Mutating a minibinder against a Vibrio DUF120 domain-containing protein

The starting design is an 85-residue helical minibinder that lays its second and third helices across a mostly loop-built surface of the target, a DUF120 domain-containing protein from Vibrio. All structures and binding outcomes here are computed, and none is measured.

Target sequence: MEISGTVSSRTNGRRGAIDAPSESQILELNPSRKSKILSCTNWVEVAEGTLNLKVLERDFEQLTAPMAIFIEKGIDVVYPTGWSHIPKMREEYWYFKATLNNEAVLVRRAKIPHSKSLIEVFAENKLRDKLVLKDNDLILLTF

Starting binder sequence: GLRELYEKAKNSSDWQYEARQFQYGLMEVAMEKSKSMDPKNVAKLKQVLAELFIVIYKIMEAEKSQLPPLFEELKKLLEEFLKIV

Backbone model:
């Protein structure tokens, strides 16, 4: 299965609404996530940032739970200070092995996504630097 | 607006996705409007928001046949929220 996508920066909408932490801060809060990623790959380390890709919604929907190499359940969304007693949103994330321009990667989507046109890509090394990627570059994921 | 997001969730076959969009909209409005509220109204806002989120989680775990009374409850809480903001 192949999915085409374009390199994207994070959207301001979600960040502005929740003041979400960076991926590096999320990994500190969820050490089992990093451990699972490393155990499912032969990676020495996980790059601190993810690569965001804009994809067609039809392609996003092809990423189904049976295809995932692991599923991360019961992840609580971190709220800003002063809002901690609001019942937490619980997230479930699905992770998929893929190749991005001959680089081994993990693709993540939420079960109930904020957007059906964005996916996140984890790699051992920061992909933007290694592959000299820029916003709107067209890339191919192979699963 | 929030009423539009509510109606979209109520009327969608993909109600879990649309209810999540409504939930994000509620949090966004609450955080923005709370910046200019006195502390008593912020406390009321947070209480109503918590009740809204509880109902939204019931909606996300519900079967389709269970949705009508849950959306009626959600609408009452939405109108209470809108009186505060």
């Amino acid at each position: 299965m192949e999915i085409s996508g374009t390199v994207s920066s994070r959207t301001n909408g979600r960040r502005g609404a929740i003041d979400a932490p960076s991926e590096s801060q999320i990994l500190e809060l969820n050490p089992s996530r990093k451990s699972k990623i490393l155990s499912c790959t032969n990676w020495v380390e996980v790059a601190e940032g993810t690569l965001n890709l804009k994809v067609l919604e039809r392609d996003f929907e092809q990423l189904t739970a049976p295809m995932a190499i692991f599923i991360e359940k019961g992840i609580d969304v971190v709220y800003p200070t002063g809002w901690s007693h609001i019942p937490k949103m619980r997230e479930e994330y699905w992770y998929f092995k893929a190749t991005l321009n001959n680089e081994a990667v993990l693709v993540r989507r939420a079960k109930i996504p904020h957007s059906k046109s964005l996916i996140e890509v984890f790699a051992e090394n920061k992909l933007r630097d290694k592959l000299v990627l820029k916003d709107n570059d067209l890339i191919l994921l192979t699963f | 607006g929030l009423r539009e997001l509510y109606e979209k969730a109520k009327n969608s076959s993909d109600w879990q996705y649309e209810a999540r969009q409504f939930q994000y909209g509620l949090m966004e409005v609450a955080m923005e409007k709370s910046k200019s509220m006195d502390p008593k109204n912020v406390a009321k806002l947070k209480q109503v928001l918590a009740e809204l989120f509880i109902v939204i989680y019931k909606i996300m775990e519900a079967e389709k046949s269970q949705l009508p009374p849950l959306f009626e409850e959600l609408k009452k809480l939405l109108e209470e929220f809108l009186k505060i903001v």

At one end of the interface, binder M27, A30, M31, S34, K46 and L49 gather around target W83. Helix 3 continues along target I86 to M89, using A50, F53, I54 and Y57. At the other end, binder Y17, R20, Q21 and Y24 meet the target loop from I112 to K116. Salt bridges join binder D14 to target K116 and binder R20 to target E91. Each variant is made from, and compared with, the best design so far, the incumbent.

1. Q16N/R20N/F53H is predicted to bind far more weakly, and the model cannot place it reliably. In the starting helix 2, Q16 grazes target I112, while R20 lies against I112 and pairs with target E91. F53, in helix 3, covers target I86 and P87. Asparagine lacks arginine's reach and charge, and histidine is more polar than phenylalanine. Either loss could matter, but the three mutations cannot be judged separately.

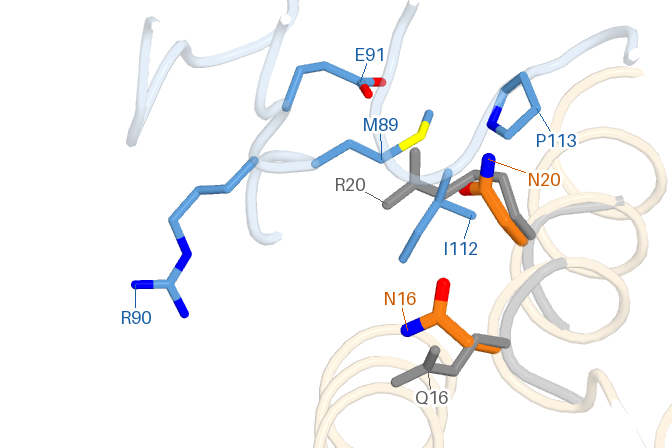
R20N and Q16N laid onto the earlier design's pose near target E91, I112 and P113, with old side chains gray, new ones orange and target residues blue. Throughout, dashed lines are the polar contacts of just the one model drawn; the text counts only contacts that most of the models share.

2. E61D leaves predicted binding about where it was. Neither acid keeps up a contact with the target from this helix 3 position, so shortening the side chain while keeping its charge has little to disturb. The starting design remains the incumbent.

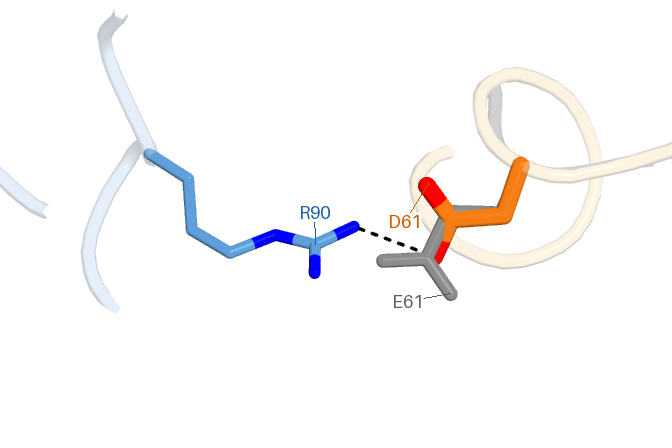
E61D beside target R90.

3. K46S comes out roughly level in the prediction and is not kept. The helix 3 lysine hydrogen-bonds to the backbone of target G82 and rests against W83 and H85. Serine still touches W83 and hydrogen-bonds to H85 instead, while binder M27 loses contact with W83. One polar interaction seems able to stand in for another here.

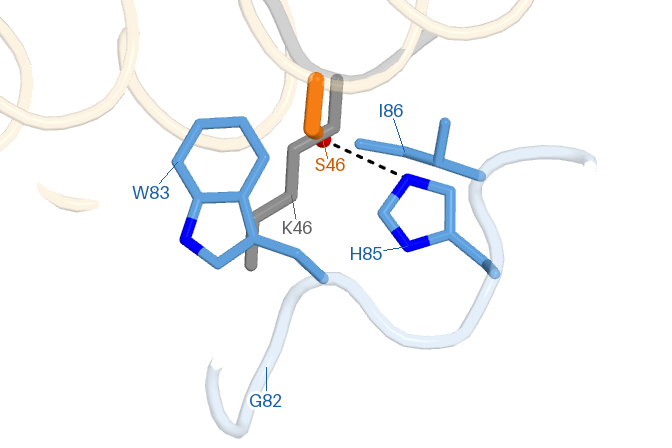
K46S with target G82, W83, H85 and I86.

4. With E28D, predicted binding is essentially unchanged, and the incumbent stays. Position 28 is on helix 2, which supplies much of the interface, but neither glutamate nor aspartate engages the target consistently.

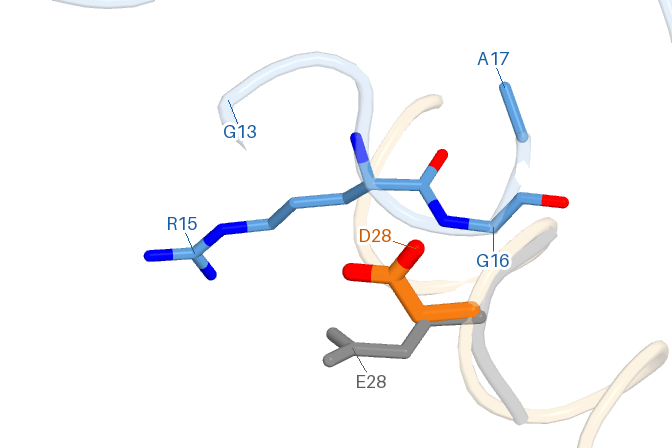
E28D near target G13, R15, G16 and A17.

5. A50K makes no real difference to the prediction and is set aside. Lysine touches target P87 from helix 3 just as alanine does, although binder I54 loses its own contact with that proline. Presumably the flexible chain can offer its hydrocarbon portion to the ring while turning its charge toward solvent.

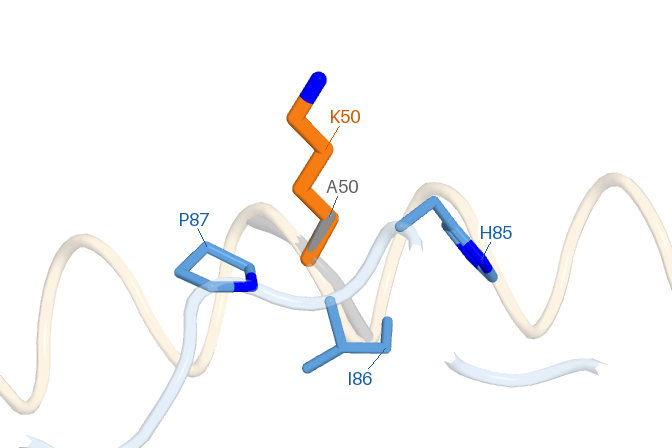
A50K next to target H85, I86 and P87.

6. M60F comes out ahead in the prediction and becomes the incumbent. The methionine in helix 3 has no lasting hold on the target, whereas phenylalanine reaches target I112. Binder R20 also gains a hydrogen bond to the I112 backbone. A rigid nonpolar ring suits an isoleucine partner, and it probably helps secure this end of the interface.

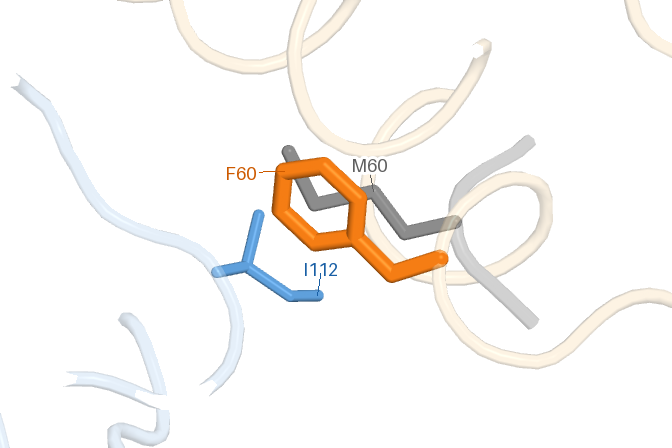
M60F and target I112.

7. V42A is predicted to bind more tightly and is carried forward alongside M60F. Neither side chain at this helix 3 position makes a regular target contact, so the interface does not explain the gain. Alanine favors helices more than the branched valine does, which might help the binder hold its shape.

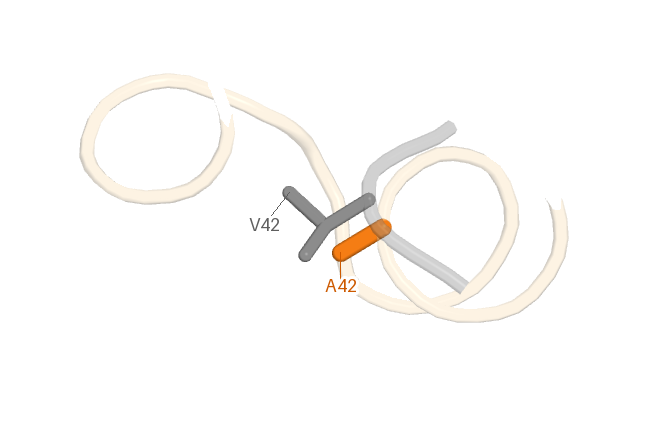
V42A, with no target residue close enough to be drawn.

8. M31E falls behind the incumbent in the prediction. From helix 2, methionine fits against a nonpolar patch of target I18, P80 and W83. Glutamate keeps W83 and forms a salt bridge with target R15, but gives up I18 and P80. Binder S34 and K46 also lose W83, and binder Y57 shifts from target P87 toward R90. The new charge pair apparently cannot pay for the lost hydrophobic packing.

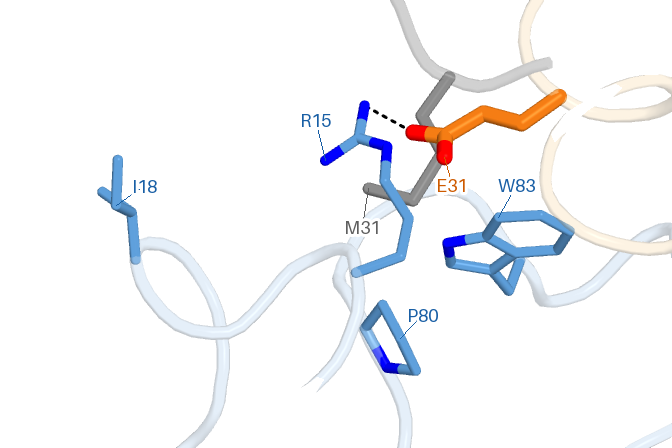
M31E among target R15, I18, P80 and W83.

9. Q16Y comes out far behind in the prediction, with no dependable bound arrangement. In the incumbent, this helix 2 glutamine leans on target I112. A tyrosine ring may be too bulky for that spot, although without a trustworthy structure this is only a guess.

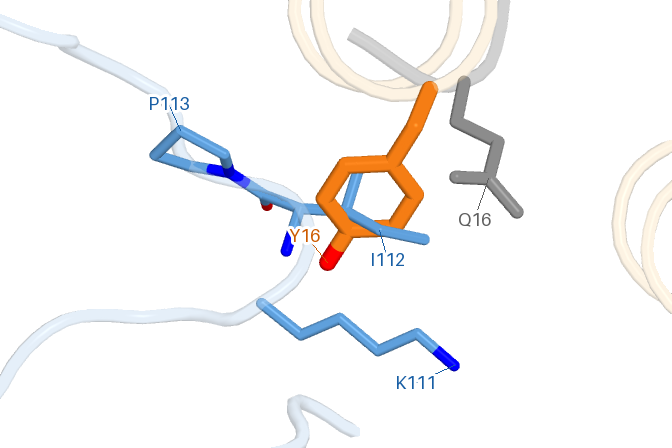
Q16Y laid onto the earlier design's pose, beside target K111, I112 and P113.

10. For Q23W, predicted binding is much weaker, and the variant is dropped. The helix 2 glutamine sits against target M89. Tryptophan might seem a good partner for methionine, but the model finds no convincing way to dock this variant. The large, rigid indole may need more room than the site offers.

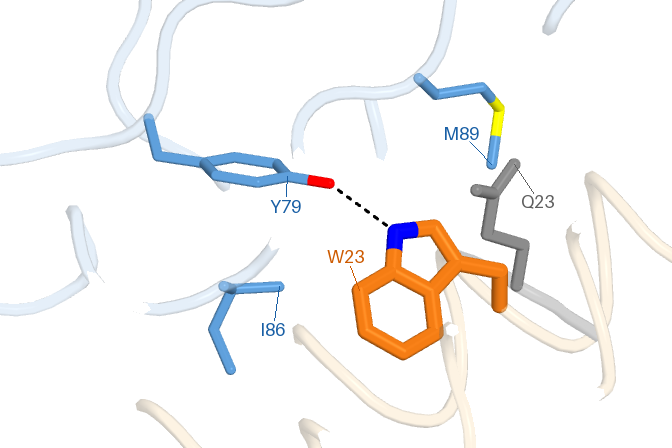
Q23W with target Y79, I86 and M89.

11. R20W also lands far behind in the prediction. The incumbent's arginine lies along target I112 and hydrogen-bonds to its backbone, whereas the tryptophan variant's position on the target is uncertain. Both variants that replace R20 fare badly, and this one isolates the position. It probably needs a long, flexible side chain with a hydrogen-bonding, positive tip.

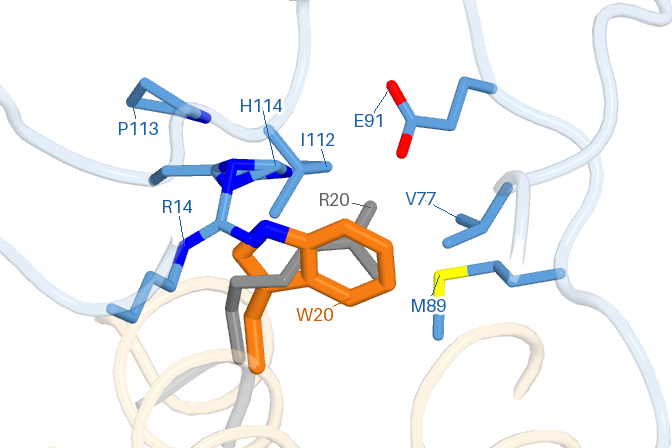
R20W surrounded by target R14, M89, E91, I112, P113 and H114.

12. D14H is predicted to bind much more weakly. The aspartate, in the loop before helix 2, forms a salt bridge with target K116, which the mostly neutral histidine only brushes. The far end of the interface changes too: binder M27 trades target Y79 for I86, A30 loses target W83, and M31 loses target P80. This suggests that the charge pair helps set the position of the whole helix.

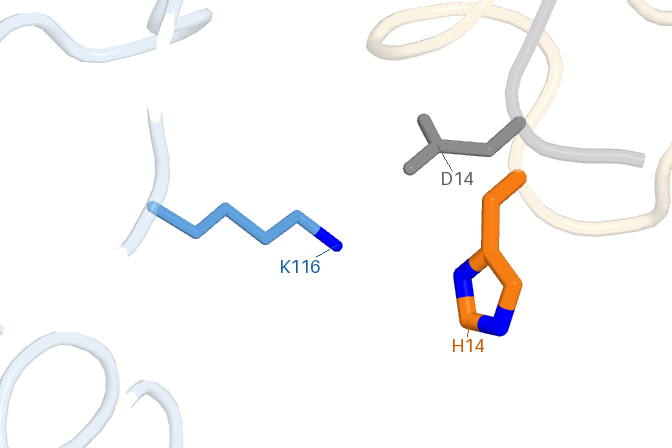
D14H opposite target K116.

13. A50F trails the incumbent by a wide margin in the prediction. Alanine now sits lightly against target H85, I86 and P87. Phenylalanine contacts P87, but binder Y57 loses that residue. Since lysine was tolerated here, size alone is an unlikely explanation. A rigid ring may be unable to bend aside and so may disturb how helix 3 sits.

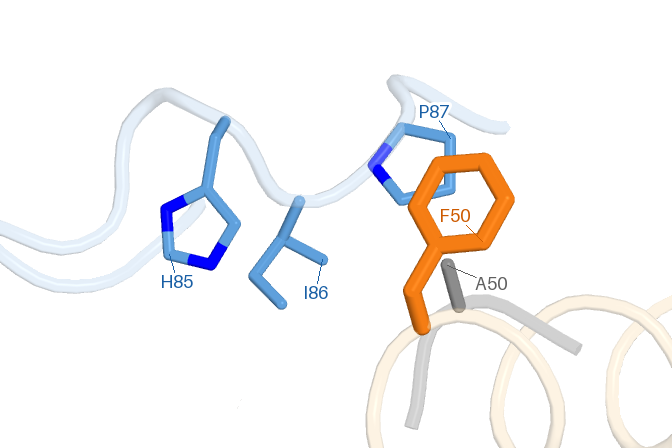
A50F against target H85, I86 and P87.

14. Y17V brings a large drop in predicted binding. Both side chains touch target P113 and K116 from helix 2, so the contact partners alone do not account for it. Tyrosine's broad face probably covers the proline ring and lysine chain more fully, and valine is also less comfortable in a helix.

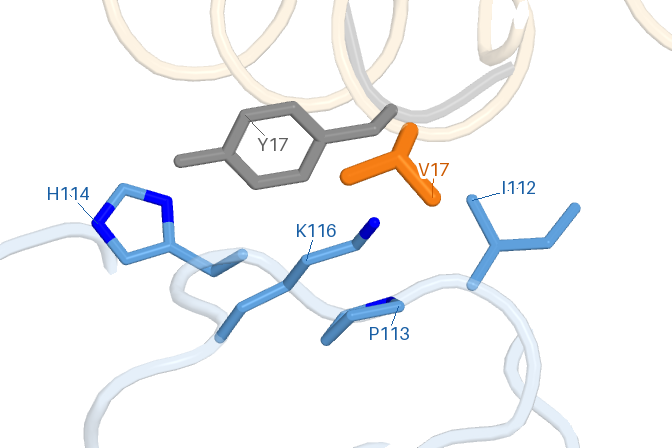
Y17V with target I112, P113, H114 and K116.

15. Y24D comes out ahead in the prediction and joins M60F and V42A in the incumbent. The helix 2 tyrosine touches target R14, M89 and H114. Aspartate gives up M89 but stays against the other two, forming a salt bridge with R14 and a hydrogen bond with H114. Elsewhere, binder R20 gains contact with target H114, the backbone of binder K46 hydrogen-bonds to target H85, binder M27 swaps target Y79 for I86, and binder F53 loses target P87. A small acid appears to match the arginine and histidine better than an aromatic ring does.

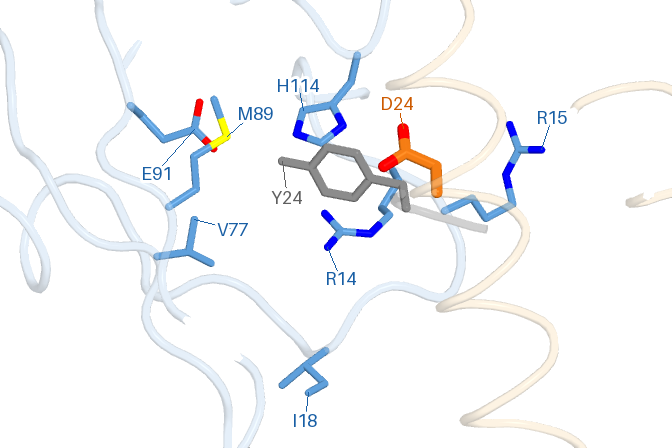
Y24D with target R14, R15, M89, E91 and H114.

16. L78F ties with the incumbent in the prediction and is not retained. The position is in helix 4, away from the interface, and the swap of one hydrophobic side chain for another creates no target contact.

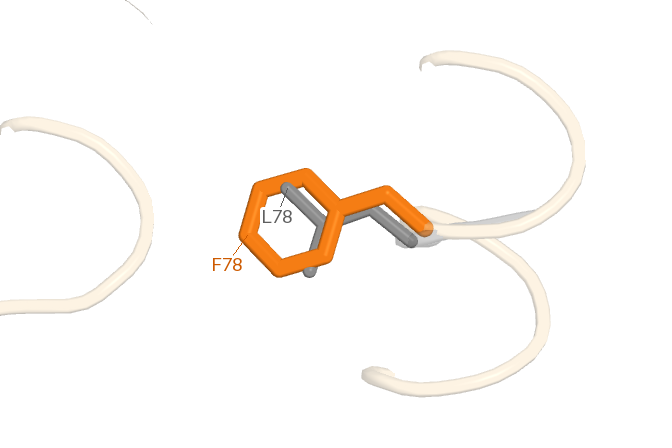
L78F, with no target residue near enough to show.

17. M31L is predicted to bind about as well as the incumbent, so methionine stays. At this stage M31 contacts target W83, and leucine touches both W83 and P80. Meanwhile binder M27 loses target I86, and binder R20 comes close to the like charge of target R14. Set beside M31E, the result suggests that nonpolar character matters more here than exact shape.

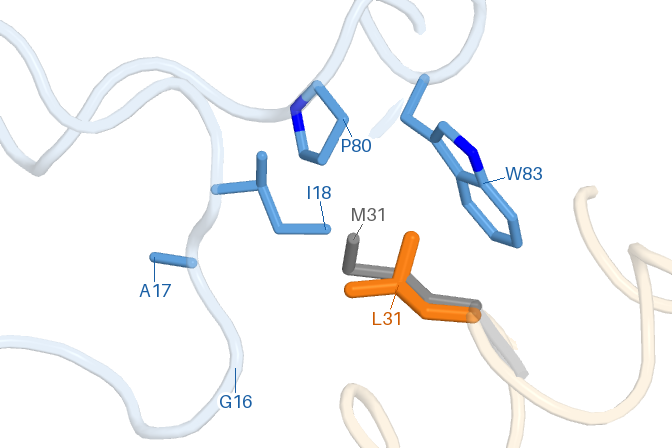
M31L near target I18, P80 and W83.

18. Q21R/S34A/L52Q is predicted to bind more tightly, and all three mutations are carried forward. In helix 2, Q21 hydrogen-bonds to the backbone of target H114, whereas arginine finds no consistent partner. Alanine at 34 touches target W83 as serine did, with a less polar side chain that may suit the ring. Position 52, in helix 3, stays out of contact. Binder F53 regains target P87, and binder M27 returns from target I86 to Y79. No mutation is tested alone, so none can take the credit.

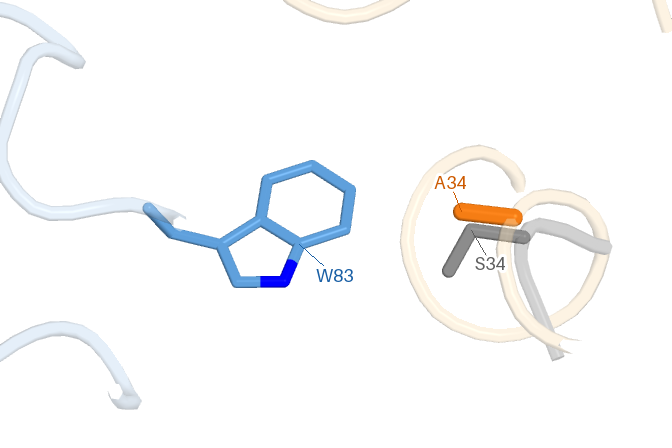
S34A beside target W83.

19. D24E comes out behind in the prediction, leaving aspartate in place. Glutamate still touches and hydrogen-bonds to target H114, but loses all contact with target R14, including the salt bridge. Binder M31 also loses target I18. The charge is the same, so the extra methylene probably puts the carboxylate in the wrong place to engage both R14 and H114.

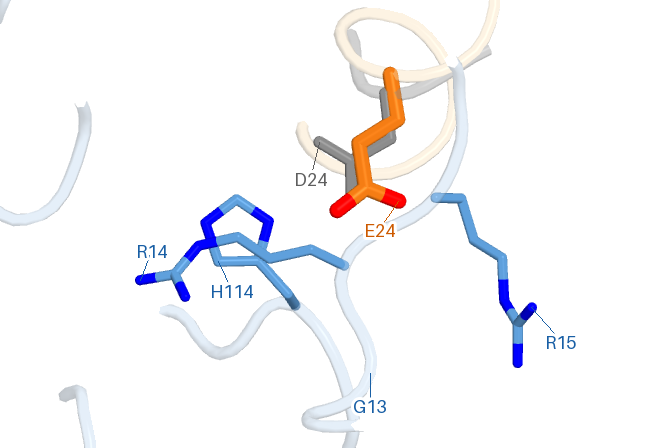
D24E with target G13, R14, R15 and H114.

The best design overall is variant 18, which carries Q21R/Y24D/S34A/V42A/L52Q/M60F. It comes out far ahead of the starting design in the prediction, and its interface is modelled with confidence.

Final binder sequence: GLRELYEKAKNSSDWQYEARRFQDGLMEVAMEKAKSMDPKNAAKLKQVLAEQFIVIYKIFEAEKSQLPPLFEELKKLLEEFLKIV

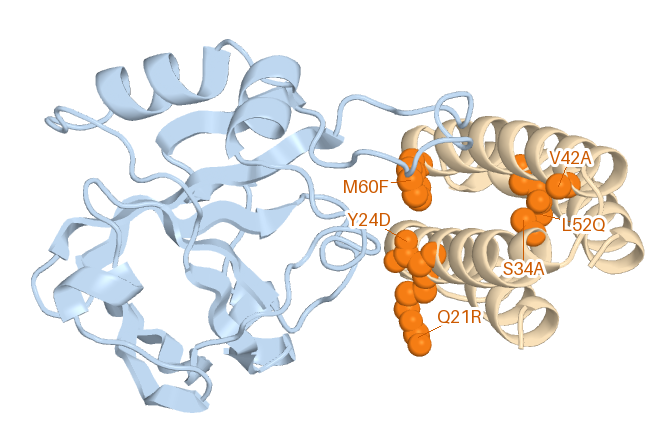
The whole final complex, with the target pale blue, the binder pale orange and side chains that differ from the start as orange spheres.

For this target, the predictions favor a largely nonpolar surface over W83, I86, P87 and M89. The binder supplies it with M27, A30, M31 and A34 on helix 2, and L49, A50, F53, I54 and Y57 on helix 3. Most of these are not tested singly, but position 31 does best with methionine or leucine, and position 50 accepts a small or flexible side chain. Binder position 46 can be lysine or serine.

Around the target loop from I112 to K116, the predictions favor aromatic rings at binder position 17, over target P113 and K116, and at position 60, against target I112. They also favor well-placed charges: binder D14 for target K116, binder R20 for target E91 and the I112 backbone, and a short acid, binder D24, between target R14 and H114.

The changes to avoid, going by the predictions, are large rings at binder positions 16, 20, 23 and 50, an acid at 31, a longer acid at 24, and loss of the charge at 14 or the ring at 17. A new salt bridge or aromatic contact is favored only where it fits without costing the packing around it.